# A two-helix minibinder on the loops of a BC1872 family protein

An arginine on a surface loop marks this site on a BC1872 family protein from Paenibacillus. Its long side chain offers both a positive charge and a nonpolar stem, and both helices of a 73-residue minibinder meet it.

Target sequence: MTQTALTREQVLALKPGNNLDLIVAIEVMGHEPGEFKDGWIKLGPKFEGCPKRYSTDMSAAWEVIKTVQKEWAWEMKMHNTACEVDVYIGRKVYTSKNVSEAICKAALLAVLDI

Starting binder: SRLAELEKQYAKYTRAINKIVDYLERQAAKGEEGLSEEEEEKVKKARKELRRLHEELPEVEEEIEEEEARLAA

Predicted complex (target, then binder):
Amino acid sequence: MTQTALTREQVLALKPGNNLDLIVAIEVMGHEPGEFKDGWIKLGPKFEGCPKRYSTDMSAAWEVIKTVQKEWAWEMKMHNTACEVDVYIGRKVYTSKNVSEAICKAALLAVLDI
Amino acid sequence: SRLAELEKQYAKYTRAINKIVDYLERQAAKGEEGLSEEEEEKVKKARKELRRLHEELPEVEEEIEEEEARLAA
């Protein structure tokens, strides 16, 4: 059975939390999946651990921005009436009241070109 | 309040996870220099704590959602 590539709809359906964080760690931050425990990543040749909390912690989400800005322009636009933010990375955008979620999803859409 | 305590717990766990991951990444960067026996034991304890936090955090998230629902009119 061949592995199916992530679709835009699958990415957008992910909730903030462990699964979104794992996919960000692998697809955006360049970590390899762990060999011994589902949901973990390699933190170098000797160690495995869980992903950082990219989708629920702004300090971790900022690391995502610092990573993607090496290759893509980015912007954030705040909508004062809706308390939502548009995050643009390259030519992709995601809007959310949760800034960390918006960063993560916009980064995934850009990196995966979906 | 109950919600305030849960949110403090969530934040504490989140910071602990990110800090432990940072530590493990720093230890992994030592590569060919290797780790002392003391450092290896500390890494083992850190990974065990990381696993505990990672498994417990979704439970805290669920409790927050339940408390928010209870408090909503």
């Amino acid at each position: 059975m061949t592995q199916t590539a992530l679709t835009r709809e699958q990415v957008l359906a992910l909730k903030p939390g462990n699964n979104l964080d794992l996919i960000v760690a692998i697809e955006v931050m360049g970590h390899e999946p762990g060999e011994f425990k589902d949901g973990w990543i390699k933190l170098g040749p000797k160690f495995e651990g869980c992903p950082k909390r990219y989708s629920t912690d702004m300090s971790a989400a900022w690391e995502v921005i610092k990573t993607v800005q090496k290759e893509w322009a980015w912007e954030m636009k705040m909508h004062n009436t809706a308390c939502e933010v548009d995050v643009y990375i390259g030519r992709k955008v995601y809007t959310s009241k949760n800034v960390s979620e918006a960063i993560c999803k916009a980064a995934l859409l850009a990196v995966l070109d979906i | 309040s109950r919600l305030a305590e849960l949110e403090k717990q969530y934040a504490k766990y989140t910071r602990a996870i990110n800090k432990i991951v940072d530590y493990l990444e720093r230890q992994a960067a030592k590569g060919e220099e290797g780790l002392s026996e003391e450092e290896e034991e500390k890494v083992k304890k850190a990974r065990k704590e990381l696993r505990r936090l990672h498994e417990e955090l979704p439970e805290v998230e669920e409790e927050i959602e339940e408390e928010e629902a209870r408090l909503a009119a």

That residue is the target's Arg53, with Lys52, Thr56 and Asp57 on the same loop. Farther along the site, the target presents Trp40, Leu43, Phe47 and Cys50. Every structure and binding effect described here is a computed estimate, and none has been measured. Mutations are always in the binder, and each mutant is made from and compared with the working design, the best one so far.

## The arginine loop and the strands beside it

The Tyr10Trp + Glu61Asp mutant's engagement with the target likely fades. In the starting design, Tyr10 packs against and hydrogen-bonds to the target's Thr56, while Glu61 forms a salt bridge with the target's Arg53. Tryptophan lacks the hydroxyl and aspartate has less reach, but the mutant cannot be placed reliably, so either could be responsible.

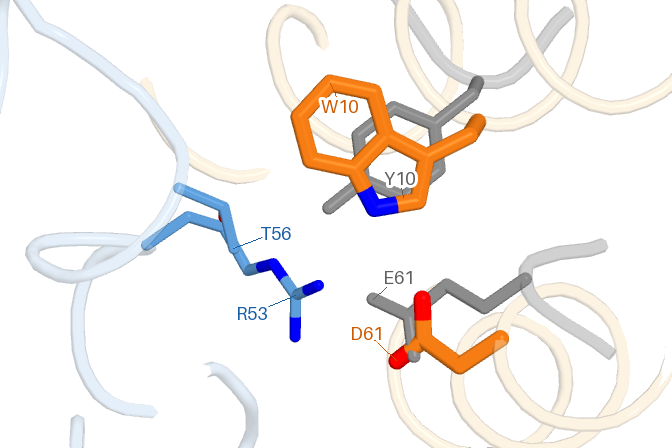
Tyr10Trp + Glu61Asp beside the target's Arg53 and Thr56, with old side chains in gray, new ones in orange and target residues in blue. Only one of the repeated predictions is pictured each time, with dashes for its possible hydrogen bonds; some don't hold up in repeat predictions, and the text doesn't count them.

When Val21Ile is applied, contact with the target should weaken. Val21 rests against the target's Leu43 and Lys52, and the isoleucine version has no dependable binding geometry. Only a methyl group has been added, which suggests that space here is tight.

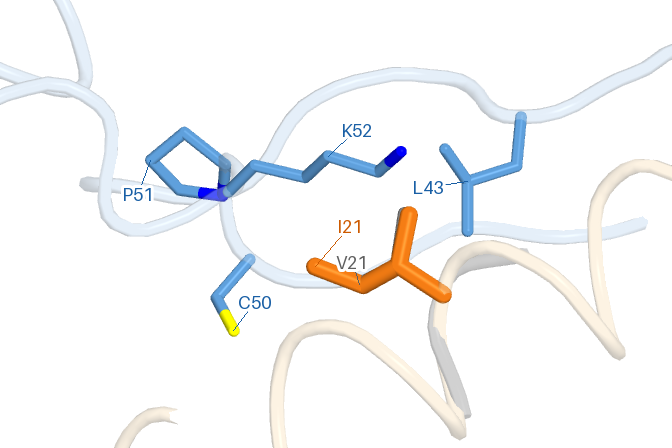
Val21Ile with the target's Leu43, Cys50, Pro51 and Lys52.

With Gln27Phe, predicted binding stays put. Both side chains lie against the target's Phe47, so the new ring appears to add little to what glutamine supplies. Elsewhere, the binder's Glu25 loses touch with the target's Leu43. The starting design remains the working design.

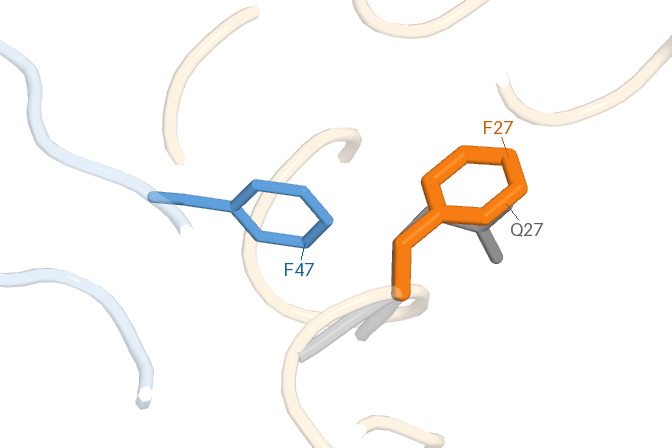
Gln27Phe next to the target's Phe47.

Modelled binding by the Thr14Lys + His54Asn mutant trails that of the working design by a wide margin. Thr14 had packed against the target's Arg53 and Asp57, and His54 against the target's Asn18 and Cys50. No trustworthy complex emerges. A lysine near Arg53 may be repelled, and asparagine may miss the packing of the histidine ring, but the two effects cannot be separated.

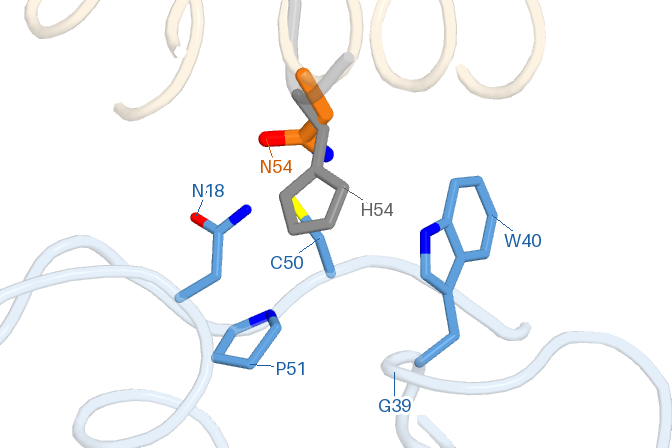
His54Asn, overlaid on the earlier design's pose, with the target's Asn18, Trp40 and Cys50.

The Thr14His + Arg47Ser change is expected to hurt binding. It puts a ring where threonine sat against the target's Arg53 and Asp57, and removes the arginine that hydrogen-bonded to the backbone of the target's Glu48. The placement is again uncertain, leaving both crowding and the missing bond as possible causes.

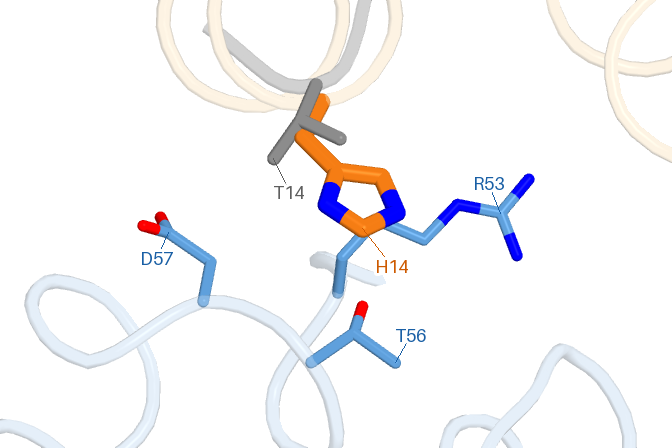
Thr14His among the target's Arg53, Thr56 and Asp57.

## The leucine patch and the polar end

The Glu25Met + Glu61Asp mutant's engagement with the target likely intensifies greatly. Glu25 had held a charge against the target's nonpolar Leu43, whereas methionine packs on both that leucine and the target's His31. Asp61 gives up the salt bridge to the target's Arg53, which gains a hydrogen bond from the binder's His54. Some contacts of binder residues 21, 27 and 47 lapse. Removing a charge from an oily surface is a plausible benefit, though neither mutation is tested alone. Both enter the working design.

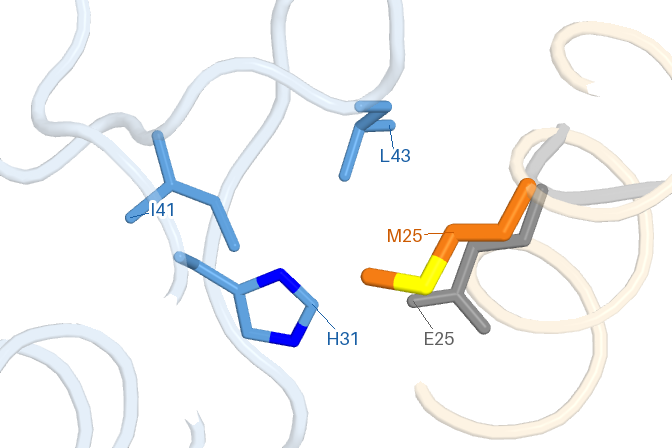
Glu25Met with the target's His31, Ile41 and Leu43.

When Tyr10Gln + Thr14Asp + Arg47Lys is applied, contact with the target should strengthen. Gln10 keeps the packing on the target's Thr56, and Lys47, like the arginine it replaces, only grazes the target. Asp14 retains threonine's packing and adds a salt bridge to the target's Arg53 and a hydrogen bond to Thr56, despite lying near the like-charged Asp57.

Elsewhere, the binder's Asp61 now pairs with the target's Arg53, His54 moves its hydrogen bond from that arginine to the target's Trp40, and Gln27 returns to the target's Phe47. Asp14 offers the most visible explanation, but credit belongs to the set, and all three mutations are carried forward.

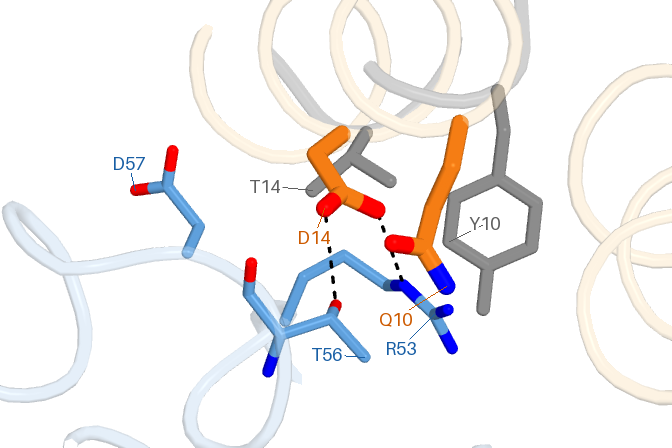
Thr14Asp and Tyr10Gln facing the target's Arg53, Thr56 and Asp57.

With Leu35Phe + Leu50Asn + Pro58Asn, predicted binding goes down. Leu35 had touched the target's Phe47, but the phenylalanine finds no lasting partner. Leu50 had covered the target's Gly49 and Cys50, and asparagine trades that packing for a hydrogen bond to the Cys50 backbone. Position 58 remains marginal. One new polar bond may be poor compensation for the lost nonpolar contacts.

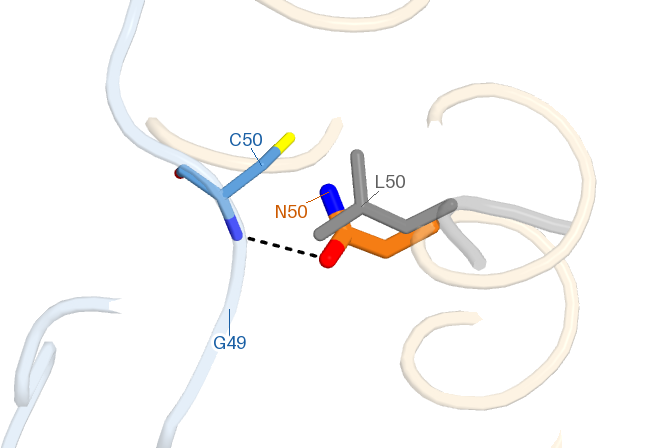
Leu50Asn beside the target's Gly49 and Cys50.

Computed binding by the Val21Ile mutant, now made in this newer background, trails that of the working design. Valine packs on the target's Leu43 and Lys52, while isoleucine keeps Lys52 and exchanges Leu43 for Cys50 and Pro51. A salt bridge between the binder's Glu55 and the target's Lys37 appears without rescuing it. The same result in two backgrounds supports the idea that valine is the better size.

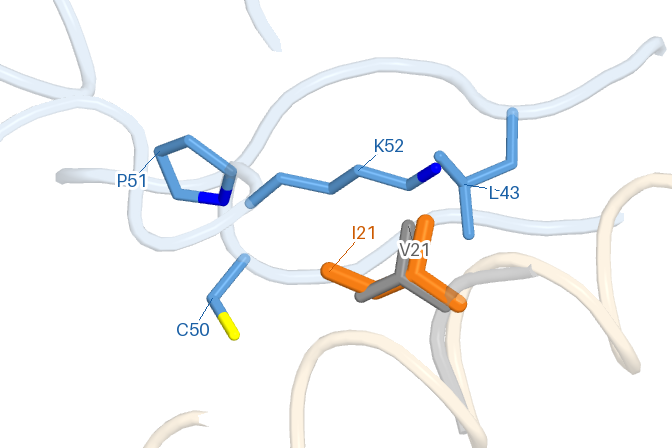
Val21Ile in the newer background, with the target's Leu43, Cys50, Pro51 and Lys52.

The Met25Ala change is predicted to be neutral for binding. Alanine loses the target's His31 and only brushes Leu43, while the binder's Leu50 gains contact with the target's Trp40 and Glu55 pairs with the target's Lys37. Methionine's packing therefore seems dispensable. If position 25 contributed to the earlier gain, losing the glutamate probably mattered more. Met25 stays.

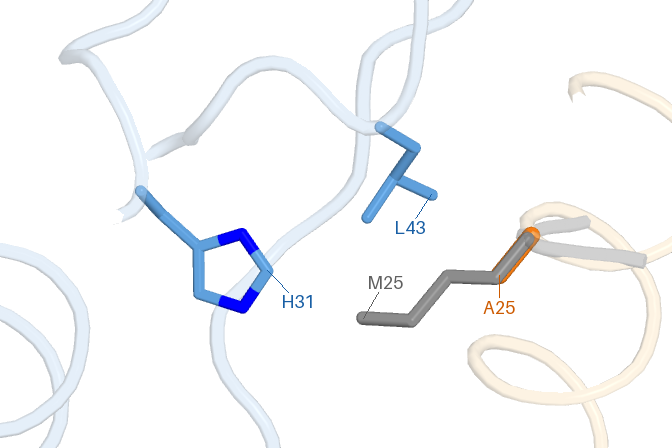
Met25Ala near the target's His31 and Leu43.

The Asp14Tyr mutant's engagement with the target likely fades sharply. The carboxylate that bound the target's Arg53 and Thr56 gives way to a large neutral ring, and no reliable complex is found. This single mutation shows that position 14 is sensitive. Together with the lysine and histidine mutants, it suggests a preference for a small side chain.

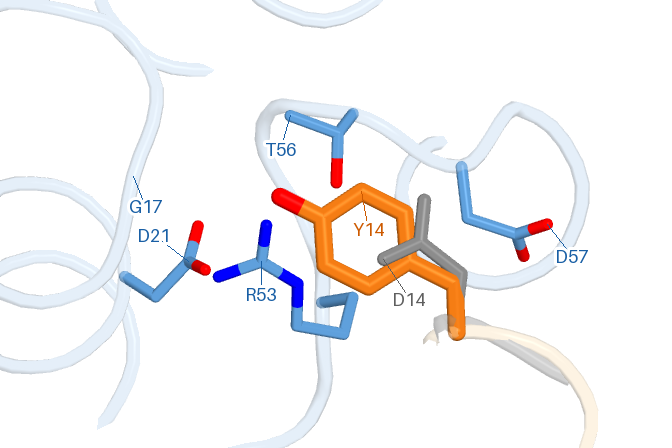
Asp14Tyr, overlaid on the earlier design's pose, with the target's Gly17, Asp21, Arg53, Thr56 and Asp57.

When Met25Ile + Glu55Tyr is applied, the strength of contact with the target should persist about unchanged. Isoleucine keeps the target's Leu43 and releases His31, consistent with a position that accepts several nonpolar residues. Glu55 had scarcely reached the target's Lys37, and tyrosine makes no stable contact. Neither mutation is kept.

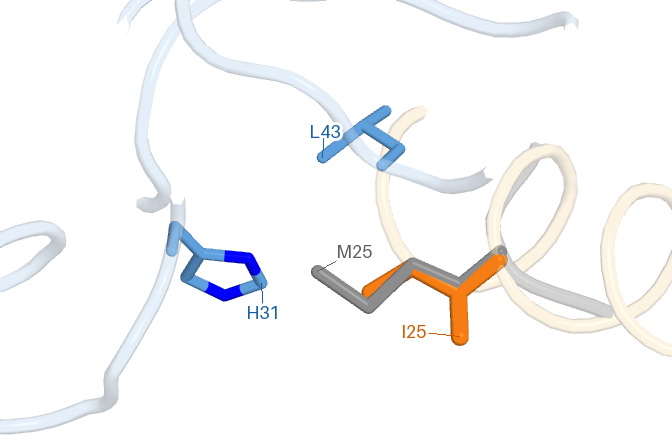
Met25Ile near the target's His31 and Leu43.

## The face of the second helix

With Gln10Asn + Leu57Met, predicted binding goes down steeply. Glutamine had packed on the target's Thr56, whereas the shorter asparagine only skims Thr56 and Arg53. Methionine lies against the target's Arg53 as leucine did. Lost reach at position 10 or a poorer fit at 57 could contribute, but these modest contact changes do not explain so large a drop.

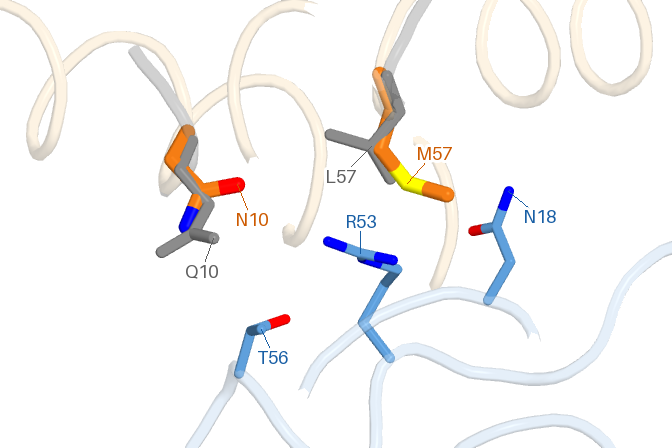
Leu57Met and Gln10Asn with the target's Asn18, Arg53 and Thr56.

Modelled binding by the Leu57Val mutant surpasses that of the working design. Valine still packs on the target's Arg53, and the new contacts arise elsewhere. The binder's Val21 meets the target's Cys50, its Glu32 forms a salt bridge with the target's Lys46, and the backbone of its His54 hydrogen-bonds to the target's Asn18. A shorter side chain may let the helices settle more closely onto the site. Val57 joins the working design.

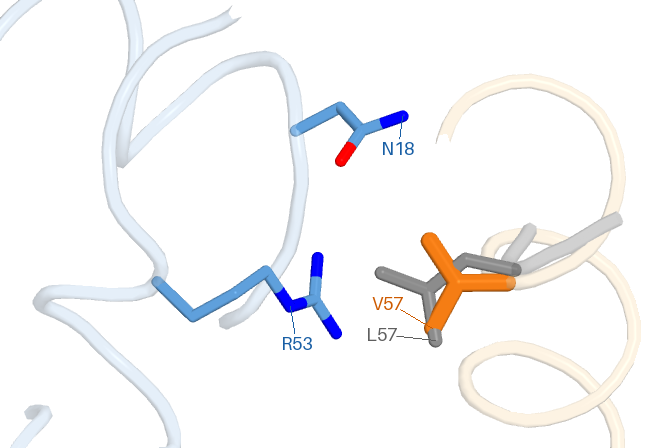
Leu57Val beside the target's Asn18 and Arg53.

The Leu24Ile + His54Lys + Pro58Val change is expected to hurt binding badly. Leu24 had packed on the target's Leu43 and Phe47, and Pro58 was barely involved. His54 had hydrogen-bonded to the target's Asn18 and Trp40 while resting on Cys50, an arrangement that a flexible lysine is unlikely to reproduce. The mutant's position is too uncertain to confirm this, and the other mutations may share the cost.

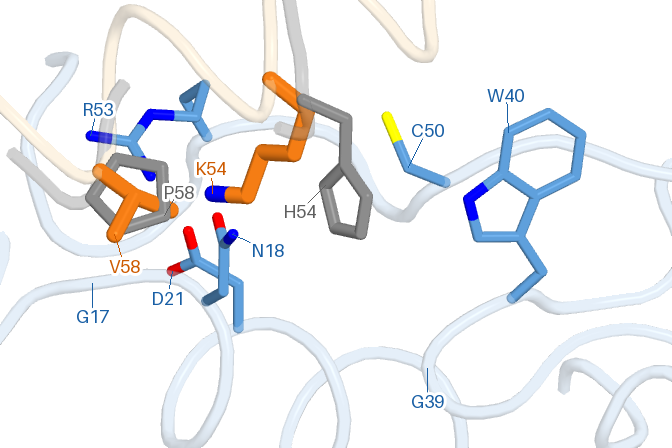
His54Lys and Pro58Val, overlaid on the earlier design's pose, with the target's Asn18, Trp40, Cys50 and Arg53.

The His54Tyr + Asp61Tyr + Glu65Trp mutant's engagement with the target likely fades. Tyr54 packs on the target's Asn18, Lys37, Trp40 and Cys50 but loses histidine's hydrogen bonds. Tyr61 replaces the salt bridge to the target's Arg53 with hydrogen bonds to Arg53 and Thr56. Trp65 touches the target's Lys15 without the charge pairing that glutamate provided, and the binder's Val57 leaves Arg53. Broad aromatic packing apparently does not make up for these losses.

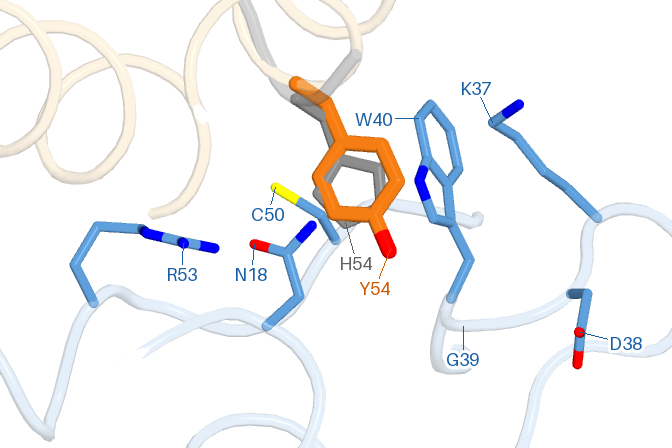
His54Tyr with the target's Asn18, Lys37, Trp40 and Cys50.

## Around the target's lysines

When Lys12Ala + Arg51Ala is applied, contact with the target should remain about as strong. Position 12 has no consistent partner with either residue. Arg51 had packed on the target's Lys37 and Trp40, bringing two positive charges together, and alanine keeps only Trp40. Relief of repulsion may offset the lost packing, or both may be minor. The working design is unchanged.

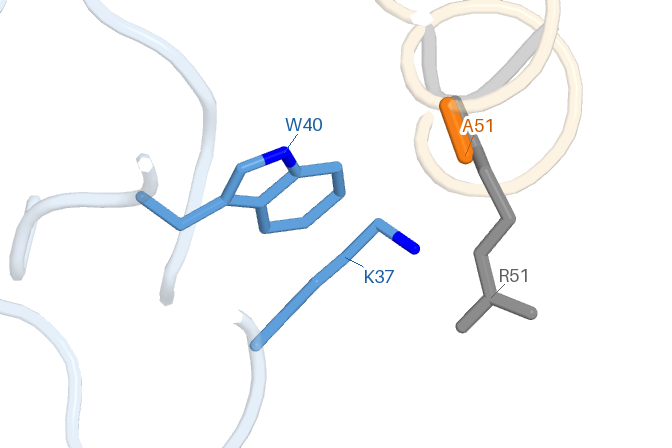
Arg51Ala near the target's Lys37 and Trp40.

With Arg51Lys, predicted binding stays put. Lysine packs on the target's Lys37 and Trp40 as arginine does, though the close approach of like charges is no longer seen. Position 51 thus appears tolerant, and Arg51 is retained.

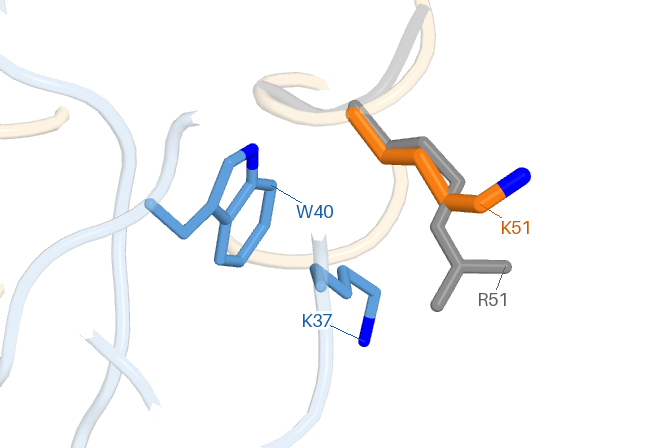
Arg51Lys near the target's Lys37 and Trp40.

Computed binding by the Ile17Lys + Asp22Glu + Lys47Ser mutant falls far behind that of the working design. Ile17 had packed on the target's Arg53, Asp22 had paired with the target's Lys52 near Glu63, and Lys47 made only glancing contacts. The mutant has no credible placement. A positive charge beside Arg53 is a natural suspect, although the longer acid and the serine cannot be cleared.

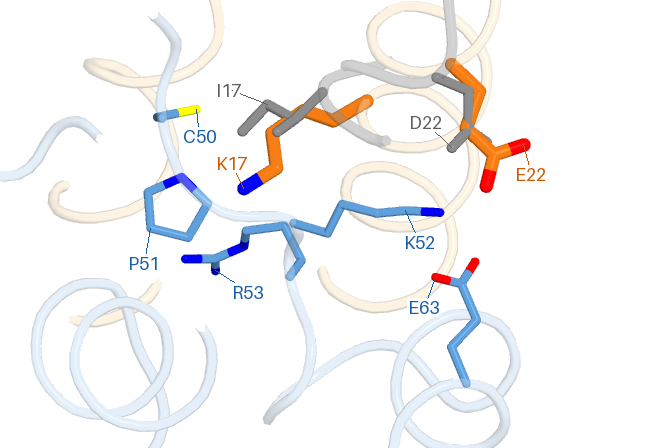
Ile17Lys and Asp22Glu, overlaid on the earlier design's pose, with the target's Lys52, Arg53 and Glu63.

## What the site asks of a binder

The best design overall carries Tyr10Gln + Thr14Asp + Glu25Met + Arg47Lys + Leu57Val + Glu61Asp. It is predicted to bind far better than the starting design, and its interface is modelled with confidence.

Final binder: SRLAELEKQQAKYDRAINKIVDYLMRQAAKGEEGLSEEEEEKVKKAKKELRRLHEEVPEVDEEIEEEEARLAA

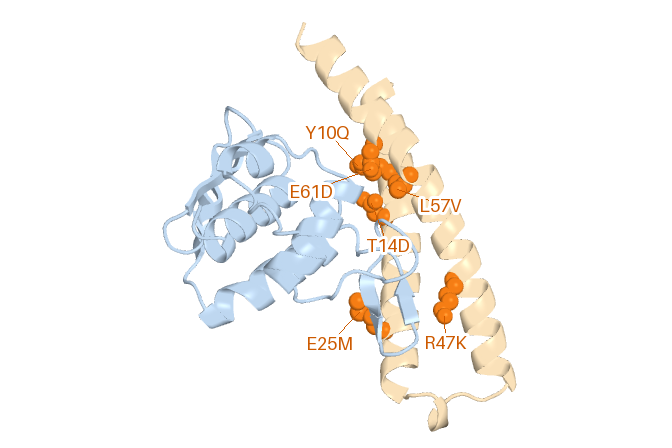
The whole final complex, with the target in pale blue, the binder in pale orange and side chains that differ from the start as orange spheres.

The predictions favor surrounding the target's Arg53 with short acids at binder positions 14 and 61 and aliphatic side chains at 17 and 57, where valine outperforms leucine. Gln10 rests on the target's Thr56, and the binder's Asn18, never varied, hydrogen-bonds to the target's Arg53 backbone and Asp57. Acids at binder positions 22, 32 and 65 pair with the target's Lys52, Lys46 and Lys15, though their individual value is untested.

Over the target's Leu43, Phe47 and Cys50, the favored designs keep Val21, Leu24, Leu35 and Leu50, with a nonpolar residue of fairly free size at 25. Histidine appears to suit position 54, where it bonds to the target's Asn18 and Trp40, although every replacement came with other mutations. Binder positions 12, 27, 51 and 55 accept the substitutions tried.

The clearest things to avoid are a bulky residue at 14 and even a slightly larger one at 21. Less directly, the predictions argue against positive charges next to the target's Arg53, and against trading hydrogen bonds and salt bridges for aromatic bulk.